# Reading a nanobody interface with a YlxP-like protein

The starting design is a 121-residue nanobody modelled against a YlxP-like protein from Listeria kieliensis.

Target: MIIRAVAAEWIIHDAMNLKEKRSVLKRVLTRTRQKYNVSIAETAFKEKWQRTEVSFAVVSDTRVQCEKETEQVLSFLDSFPEWERIKTEADWV

Starting nanobody: QVQLQESGGGLVQPGGSLRLSCAASGRTSSTLTGSWFRQAPGKEREFVATARVATGRTFYADSVQGRFTVSRDNAKNTVYLQMNSLKPEDTAVYYCAIKILQEGGYAPQYWGQGTQVTVSS

Modelled complex:
């Protein structure tokens, strides 16, 4: 059992209040859960308008497969127009 | 369909300046951002700066704030990074990236091949 944990920090460029930020996050998290078998959630900066941390975990039987699935999830997350990734930390659990 | 070419990298002494350019060609008509990332040997790629096309707003990593300026020439589809007060820690391959809005409301990110910046005495 191999687990890779990823924490990514994002700027939500044009959010002008918490309601706008949370709308972006709800759509991102919902669509990611629908497409990928990952555990994913906001893990920091919940009170900031233009800043967030979204973290996820990938489980597989090899490190190579975990890294492949991690990159696929990050690429999908990067494809949302409302935000841009500014920091990424990944570890083996 | 979209190609990015960085230029302007090189060797410079500490305290020096460089200006990077990133020319975009192909299907670029719905570009949302122009961004710069960098990767030093043995390190993960890190965010440097971004500019929003529609608003002109800019965002910078803490490590470069006040020293680097990102800008965009919309007519030329070109993103620039002016790097001043360069330090050895800035040594990296610098990558340009742009997000382009597509049908379906997604904006995948496209990457250049990188240009080397080396800051050493």
């Amino acid at each position: 059992m191999i687990i890779r944990a990823v924490a990514a920090e994002w700027i939500i460029h044009d959010a002008m209040n918490l309601k706008e930020k949370r709308s972006v996050l709800k759509r991102v998290l919902t669509r990611t859960r629908q497409k990928y078998n990952v555990s994913i959630a906001e893990t920091a900066f919940k009170e900031k308008w233009q800043r967030t941390e979204v973290s996820f975990a990938v489980v597989s039987d090899t490190r190579v497969q975990c890294e492949k699935e991690t990159e696929q999830v990050l690429s999908f997350l990067d494809s949302f127009p409302e935000w841009e990734r500014i920091k990424t930390e990944a570890d083996w659990v | 369909q979209v190609q990015l070419q960085e230029s302007g990298g090189g060797l410079v002494q500490p305290g020096g300046s460089l200006r990077l350019s990133c020319a975009a060609s192909g299907r670029t008509s719905s570009t949302l951002t122009g961004s710069w990332f960098r990767q030093a040997p043995g390190k993960e790629r890190e965010f440097v700066a971004t500019a929003r096309v529609a608003t002109g707003r800019t965002f910078y990593a803490d490590s470069v704030q006040g020293r680097f300026t990102v800008s965009r020439d919309n007519a030329k589809n070109t993103v620039y990074l002016q790097m001043n007060s360069l330090k050895p820690e800035d040594t990296a391959v610098y990558y340009c990236a742009i997000k382009i809005l597509q049908e379906g409301g997604y904006a995948p990110q496209y990457w250049g091949q990188g240009t080397q910046v080396t800051v050493s005495s």

Numbering runs sequentially along each chain rather than by an antibody scheme. The nanobody's CDR3 lies along target residues 76–84, while CDR2 meets target Ile11, His13 and Asp14. All three CDRs hydrogen-bond to target Glu84, and framework Phe47 rests against target Ile86.

The structures here are computed, so every effect on binding is a prediction rather than a measurement. Each mutant is built from and compared with the template, the best design so far.

## The CDR2 and CDR3 contacts

Q: Binder Arg52 bonds to target His13 and Asp14, Phe59 lies against target Ile11 and His13, and Tyr106 contacts target Arg31, Phe76, Ser79 and Phe80. What do Arg52Glu, Phe59Tyr and Tyr106Asn do together?

A: Predicted affinity is far lower, and no reliable pose emerges. Putting an acid near target Asp14 and removing the ring at binder position 106 are both plausible causes, but neither is tested alone.

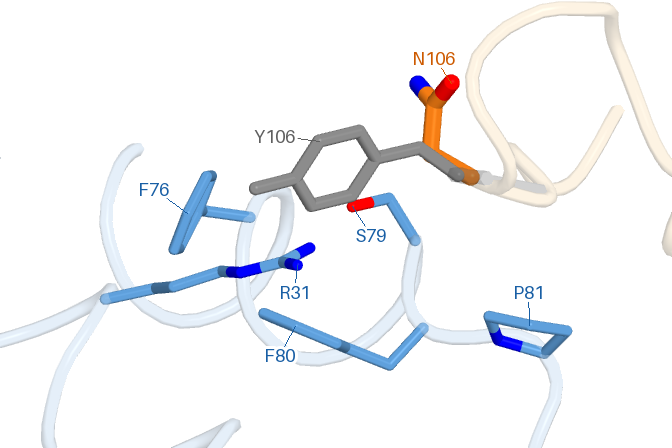
Tyr106Asn beside target Arg31, Phe76, Ser79 and Phe80, with the old side chain gray, the new one orange and the target blue. Only one of the repeated predictions is pictured each time, with dashes for its possible hydrogen bonds; some don't hold up in repeat predictions, and the text doesn't count them.

Q: Binder Lys99 hydrogen-bonds to the backbone of target Asp78, Phe80 and Trp83, and Gln109 to target Glu84. How do Lys99Arg and Gln109Arg fare with Phe59Met, which replaces the ring against target Ile11 and His13?

A: The modelled interaction gets much weaker. Both arginines form salt bridges with target Glu84, but binder Ser35 and Thr50 lose their bonds to it, and Arg57 loses its bridge to target Asp14. The new charge pairs may displace better contacts.

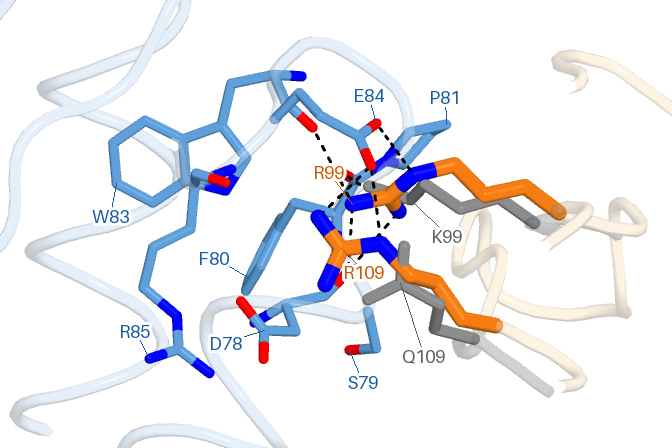
Lys99Arg and Gln109Arg with target residues 78–81 and 83–85.

## Around target Glu84 and Pro81

Q: Binder Ser35 hydrogen-bonds to target Glu84. What follows from Ser35Ile?

A: The mutant is far inferior by the score, with no dependable placement. Isoleucine has no hydroxyl to offer the carboxylate and probably crowds it.

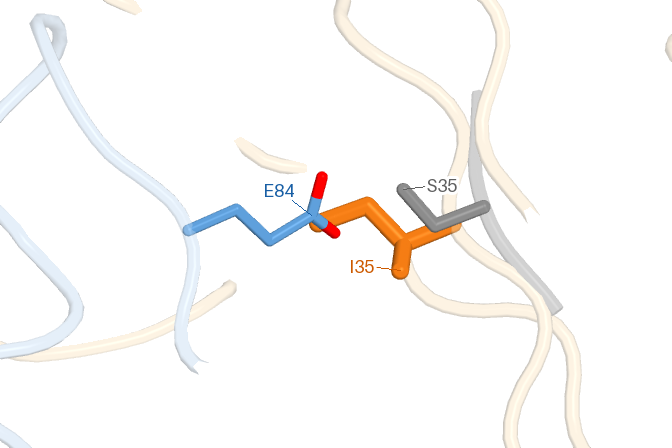
Ser35Ile near target Glu84, overlaid on the template's pose.

Q: Binder Ala107 touches target Pro81 and makes a backbone-to-backbone hydrogen bond with target Ser79. What is the effect of Ala107Val?

A: Predicted affinity falls sharply, and the pose becomes uncertain. Valine branches right beside the backbone, which may hinder the close approach this bond requires.

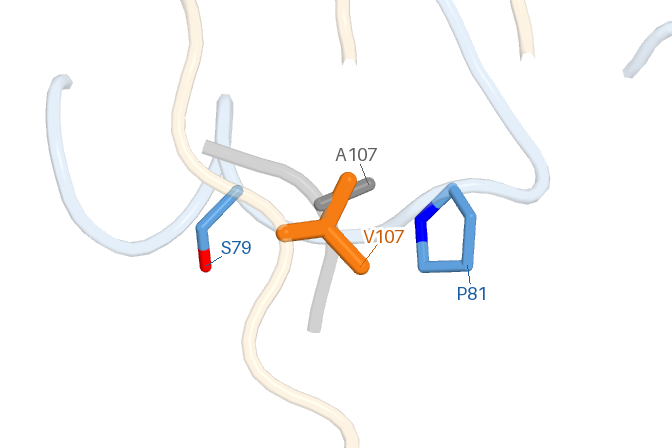
Ala107Val with target Ser79 and Pro81.

Q: What about Ala107Phe, at the same contact with target Ser79 and Pro81?

A: The modelled interaction gets weaker, though less drastically. The ring touches target Pro81, but the backbone bond disappears, and binder Tyr106 loses target Arg31 and Phe76. Both replacements suggest that alanine fits best, although size alone cannot explain why valine does worse.

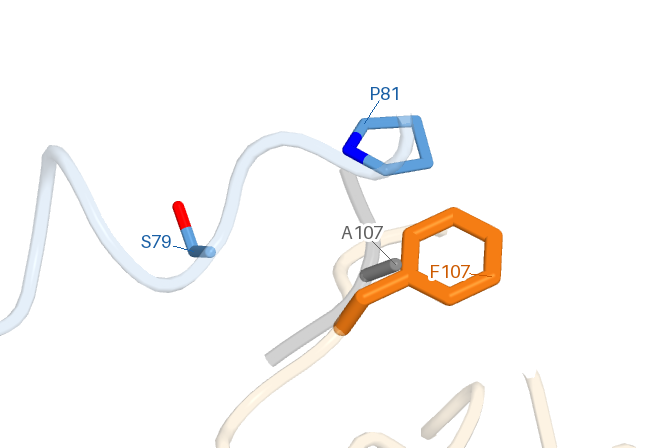
Ala107Phe with target Ser79 and Pro81.

Q: Binder Thr31 has no consistent target contact, Thr55 only grazes target Asp14, and Lys99 bonds to the target backbone. How does the combination Thr31Ile, Thr55Gly and Lys99Arg compare?

A: It is far inferior by the score, and the model cannot place it confidently. Lys99Arg is a natural suspect because it alters an established contact, but the other changes could contribute.

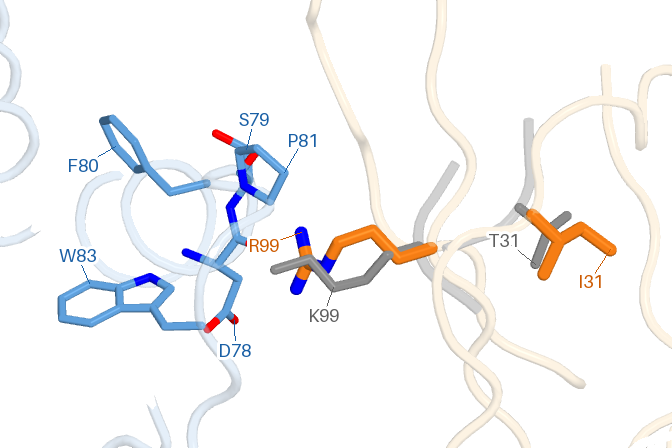
Lys99Arg and Thr31Ile, overlaid on the template's pose, with target residues 78–81 and Trp83.

Q: Binder Leu32 rests against target Pro81. What does Leu32Phe do?

A: Predicted affinity is much lower, with no trustworthy pose. Aromatic rings often stack well on proline, but this position may lack room for one.

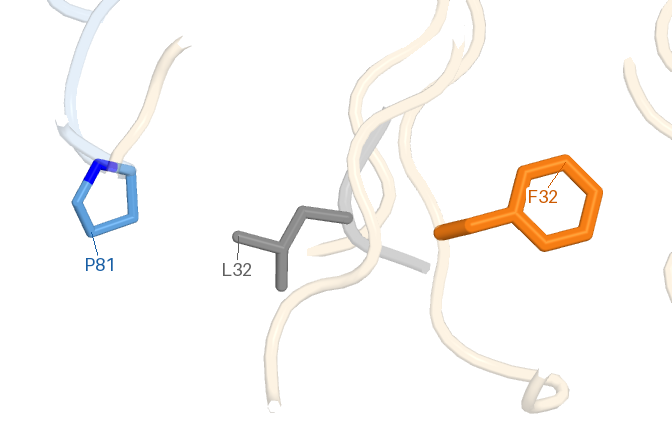
Leu32Phe near target Pro81, overlaid on the template's pose.

## The target loop and neighboring strands

Q: Binder Arg52 engages target His13 and Asp14, Lys99 the target backbone, and Gln109 target Glu84. What comes of Arg52His, Lys99Gln and Gln109Arg?

A: The modelled interaction gets far weaker, and no convincing complex forms. Shorter, largely neutral residues at binder positions 52 and 99 may fail to replace the original bonds, though the individual effects cannot be separated.

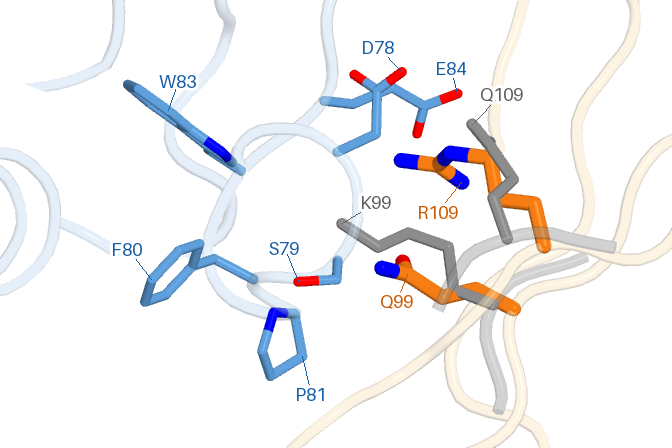
Lys99Gln and Gln109Arg with target residues 78–81, Trp83 and Glu84.

Q: Binder Lys99 reaches the backbone of target Asp78, Phe80 and Trp83. How does Lys99Arg behave alone?

A: Despite the conserved charge, predicted affinity is far lower. Arginine keeps the bonds to target Asp78 and Phe80 and bridges to target Glu84, but misses Trp83. Binder Ser35 and Thr50 also lose hold of that glutamate. Lysine's compact ammonium tip probably fits the backbone oxygens without disturbing nearby contacts.

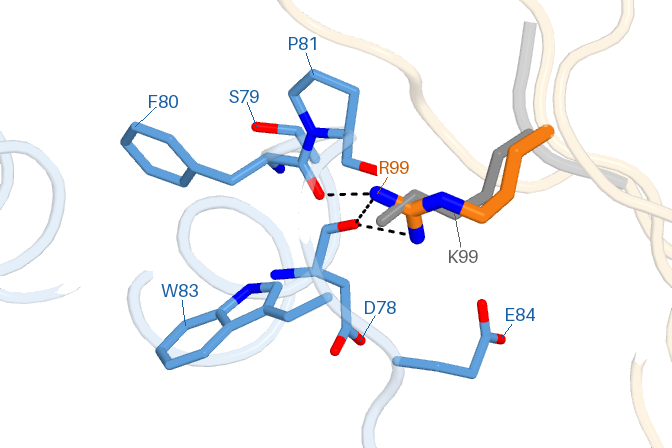
Lys99Arg with target residues 78–81, Trp83 and Glu84.

Q: Binder Thr50 nestles against target Glu84 and hydrogen-bonds to it. Where does Thr50Gln lead?

A: The mutant scores as far inferior, and its pose is unresolved. Glutamine can also donate hydrogen bonds, but may be too long for this space.

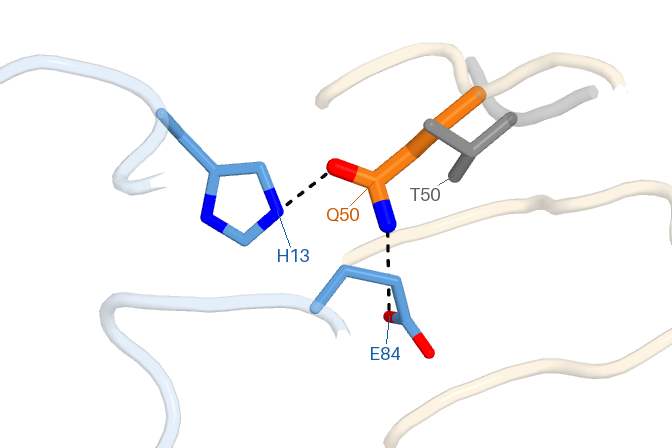
Thr50Gln with target His13 and Glu84.

Q: Binder Gly105 lightly brushes target Pro81. What happens with Gly105Lys?

A: Predicted affinity is essentially unchanged, and the template stays. Lysine only skims target Ser79 and Pro81, suggesting that it points mostly into solvent. Binder Thr33 gains contact with target His13, and Leu101 with target Pro81, without evident benefit.

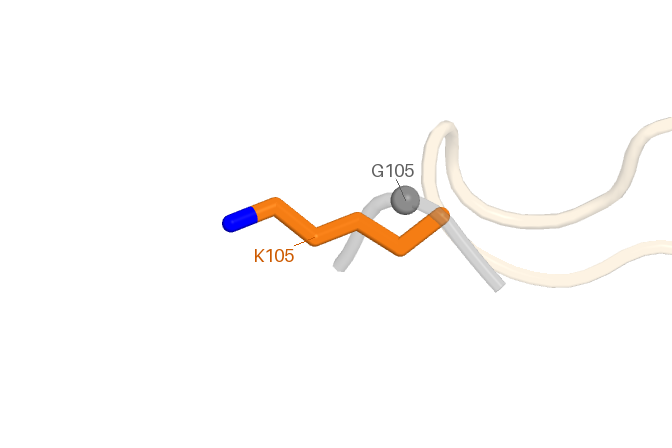
Gly105Lys, with no target residue near enough to be drawn.

Q: What does Lys99Ile do in place of the binder lysine that bonds to target Asp78, Phe80 and Trp83?

A: The modelled interaction gets much weaker, leaving no credible pose. An isoleucine side chain cannot donate hydrogen bonds. Taken with the arginine mutant, this suggests that the site needs both lysine's chemistry and its shape.

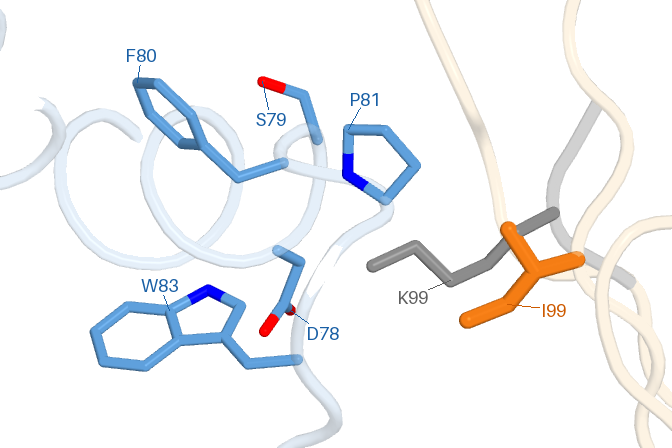
Lys99Ile with target residues 78–81 and Trp83.

Q: How does Ser35Phe, replacing the binder hydroxyl that bonds to target Glu84, compare with the template?

A: It is far inferior by the score and cannot be positioned reliably. As with isoleucine, the likely problem is nonpolar bulk where the glutamate needs a small donor.

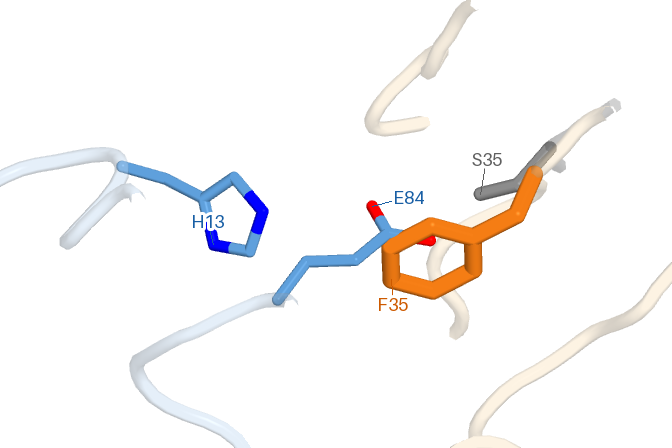
Ser35Phe near target His13 and Glu84, overlaid on the template's pose.

Q: Binder Thr33 grazes target His13 and Glu84, Ser35 bonds to that glutamate, and Phe59 covers target Ile11 and His13. What results from Thr33Ala, Ser35Tyr and Phe59Ile?

A: Predicted affinity drops steeply, and the pose is again doubtful. Tyrosine's hydroxyl sits much farther out than serine's, so crowding would fit the other position 35 mutants, but this combination cannot establish the cause.

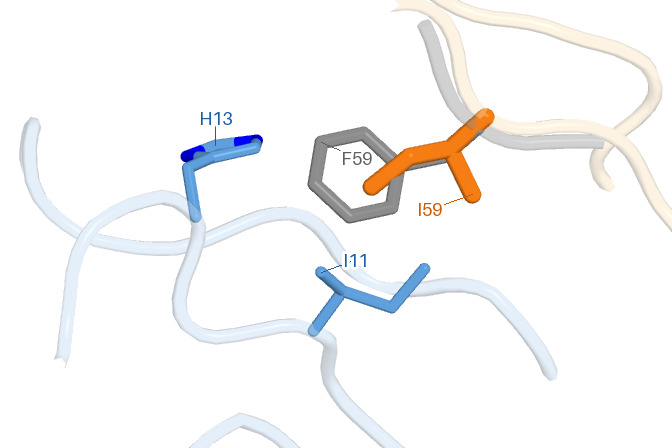
Phe59Ile near target Ile11 and His13, overlaid on the template's pose.

## The His13 and Glu84 surfaces of the target

Q: Binder Arg57 hydrogen-bonds to the backbone of target His13 and forms a salt bridge with target Asp14. What is the effect of Arg57Tyr?

A: The modelled interaction gets stronger, and this mutant becomes the template. Tyrosine gives up those bonds and lies against target His13, while binder Phe59 shifts from that histidine to target Ile86. At target Glu84, binder Thr33 and Lys99 gain bonds as Thr50 and Gln109 lose theirs. Ring packing may outweigh an exposed salt bridge, although the wider rearrangement clouds the explanation.

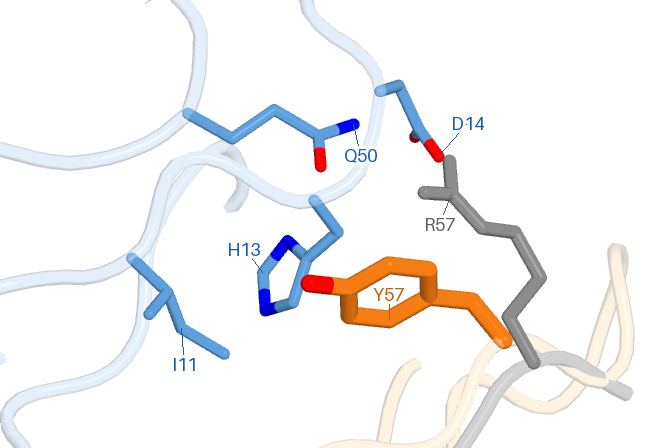
Arg57Tyr with target Ile11, His13, Asp14 and Gln50.

Q: In this template, binder Gln109 makes only glancing contact with target Glu84. What does Gln109Tyr do?

A: Predicted affinity is higher, so the change is carried forward with Tyr57. The new tyrosine lies against target Asp78 and Glu84 and hydrogen-bonds to the latter, while binder Thr33 and Lys99 release that glutamate. Tyrosine's reach probably lets it supply both a donor and a packing surface.

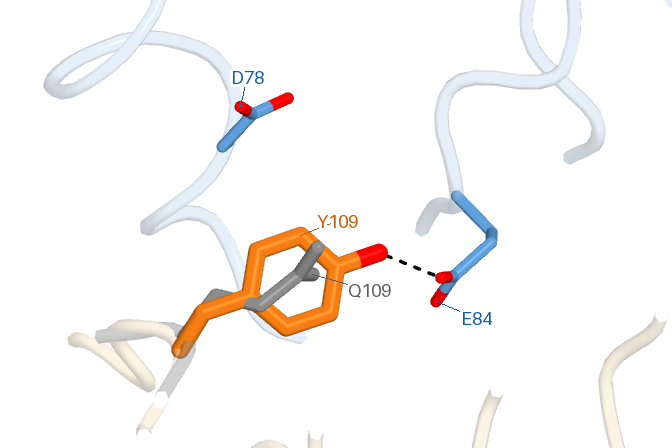
Gln109Tyr with target Asp78 and Glu84.

Q: Binder Thr33 skims target His13 and Glu84, Tyr57 now rests on target Ile11 and His13, and Pro108 brushes target Ser79. How do Thr33Tyr, Tyr57Arg and Pro108Lys fare together?

A: The mutant is superior by the score and becomes the template. Binder Tyr33 fits against target His13, Pro81 and Glu84 and hydrogen-bonds to the proline's backbone. The restored Arg57 makes only faint contacts, and Lys108 no lasting ones.

Binder Thr50 regains its bond to target Glu84, while Arg52 loses hydrogen bonds to target His13 and Pro81, and Tyr109 leaves target Asp78. The contacts point toward Tyr33 as the source of the gain, but no mutant isolates it.

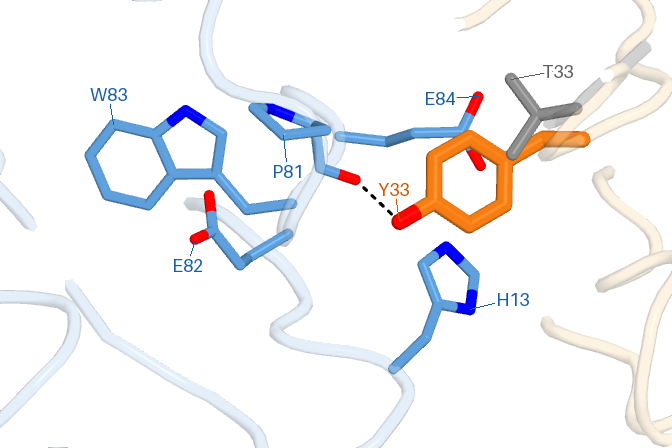
Thr33Tyr with target His13 and residues 81–84.

Q: Binder Phe59 now spans target Ile11 and Ile86. What follows from Phe59Leu?

A: The modelled interaction gets weaker, and the change is dropped. Leucine keeps target Ile11 but loses Ile86, probably because it is too small to cover both.

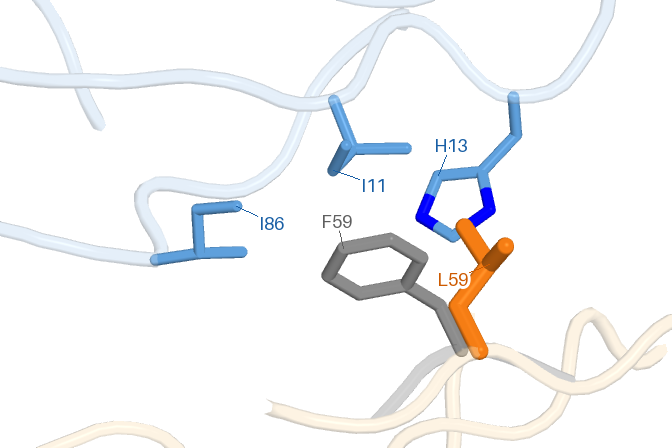
Phe59Leu with target Ile11, His13 and Ile86.

## The whole interface

The best design carries Thr33Tyr, Pro108Lys and Gln109Tyr, with position 57 back to arginine. It has a confidently modelled interface and is far superior to the start by the score.

Final nanobody: QVQLQESGGGLVQPGGSLRLSCAASGRTSSTLYGSWFRQAPGKEREFVATARVATGRTFYADSVQGRFTVSRDNAKNTVYLQMNSLKPEDTAVYYCAIKILQEGGYAKYYWGQGTQVTVSS

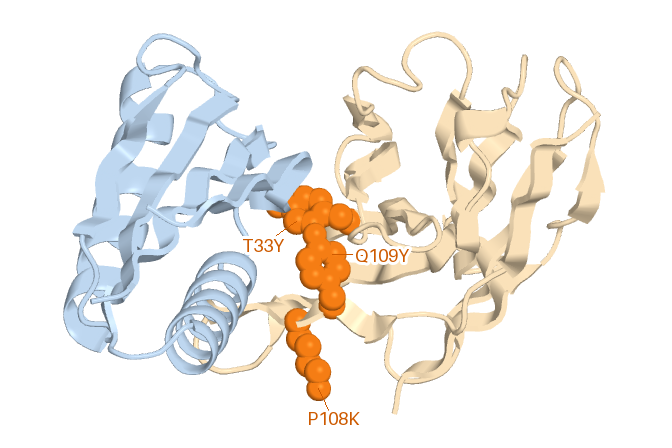
The final complex, with the target pale blue, the binder pale orange and side chains that differ from the start as orange spheres.

The predictions favor lysine at binder position 99, bonding to the backbone of target Asp78, Phe80 and Trp83. Around target Glu84, they favor small hydroxyl side chains at binder positions 35 and 50, joined by tyrosine at 109. Target Pro81 is best served by binder Leu32 and Ala107, with Leu101 and Tyr33 also in contact, though the latter's benefit is seen only in combination.

Binder Phe59 supplies a broad nonpolar surface for target Ile11 and Ile86, helped by Phe47. Binder Arg52 pairs with target Asp14, and Tyr106 engages target Arg31, Phe76, Ser79 and Phe80. Both persist in the best design, but neither is changed alone. Binder positions 57 and 105 appear more tolerant.

The predictions argue against added bulk at binder positions 32, 35, 50 and 107, against trimming Phe59 to leucine, and against replacing Lys99, even with arginine, whose salt bridge to target Glu84 comes at the expense of existing hydrogen bonds.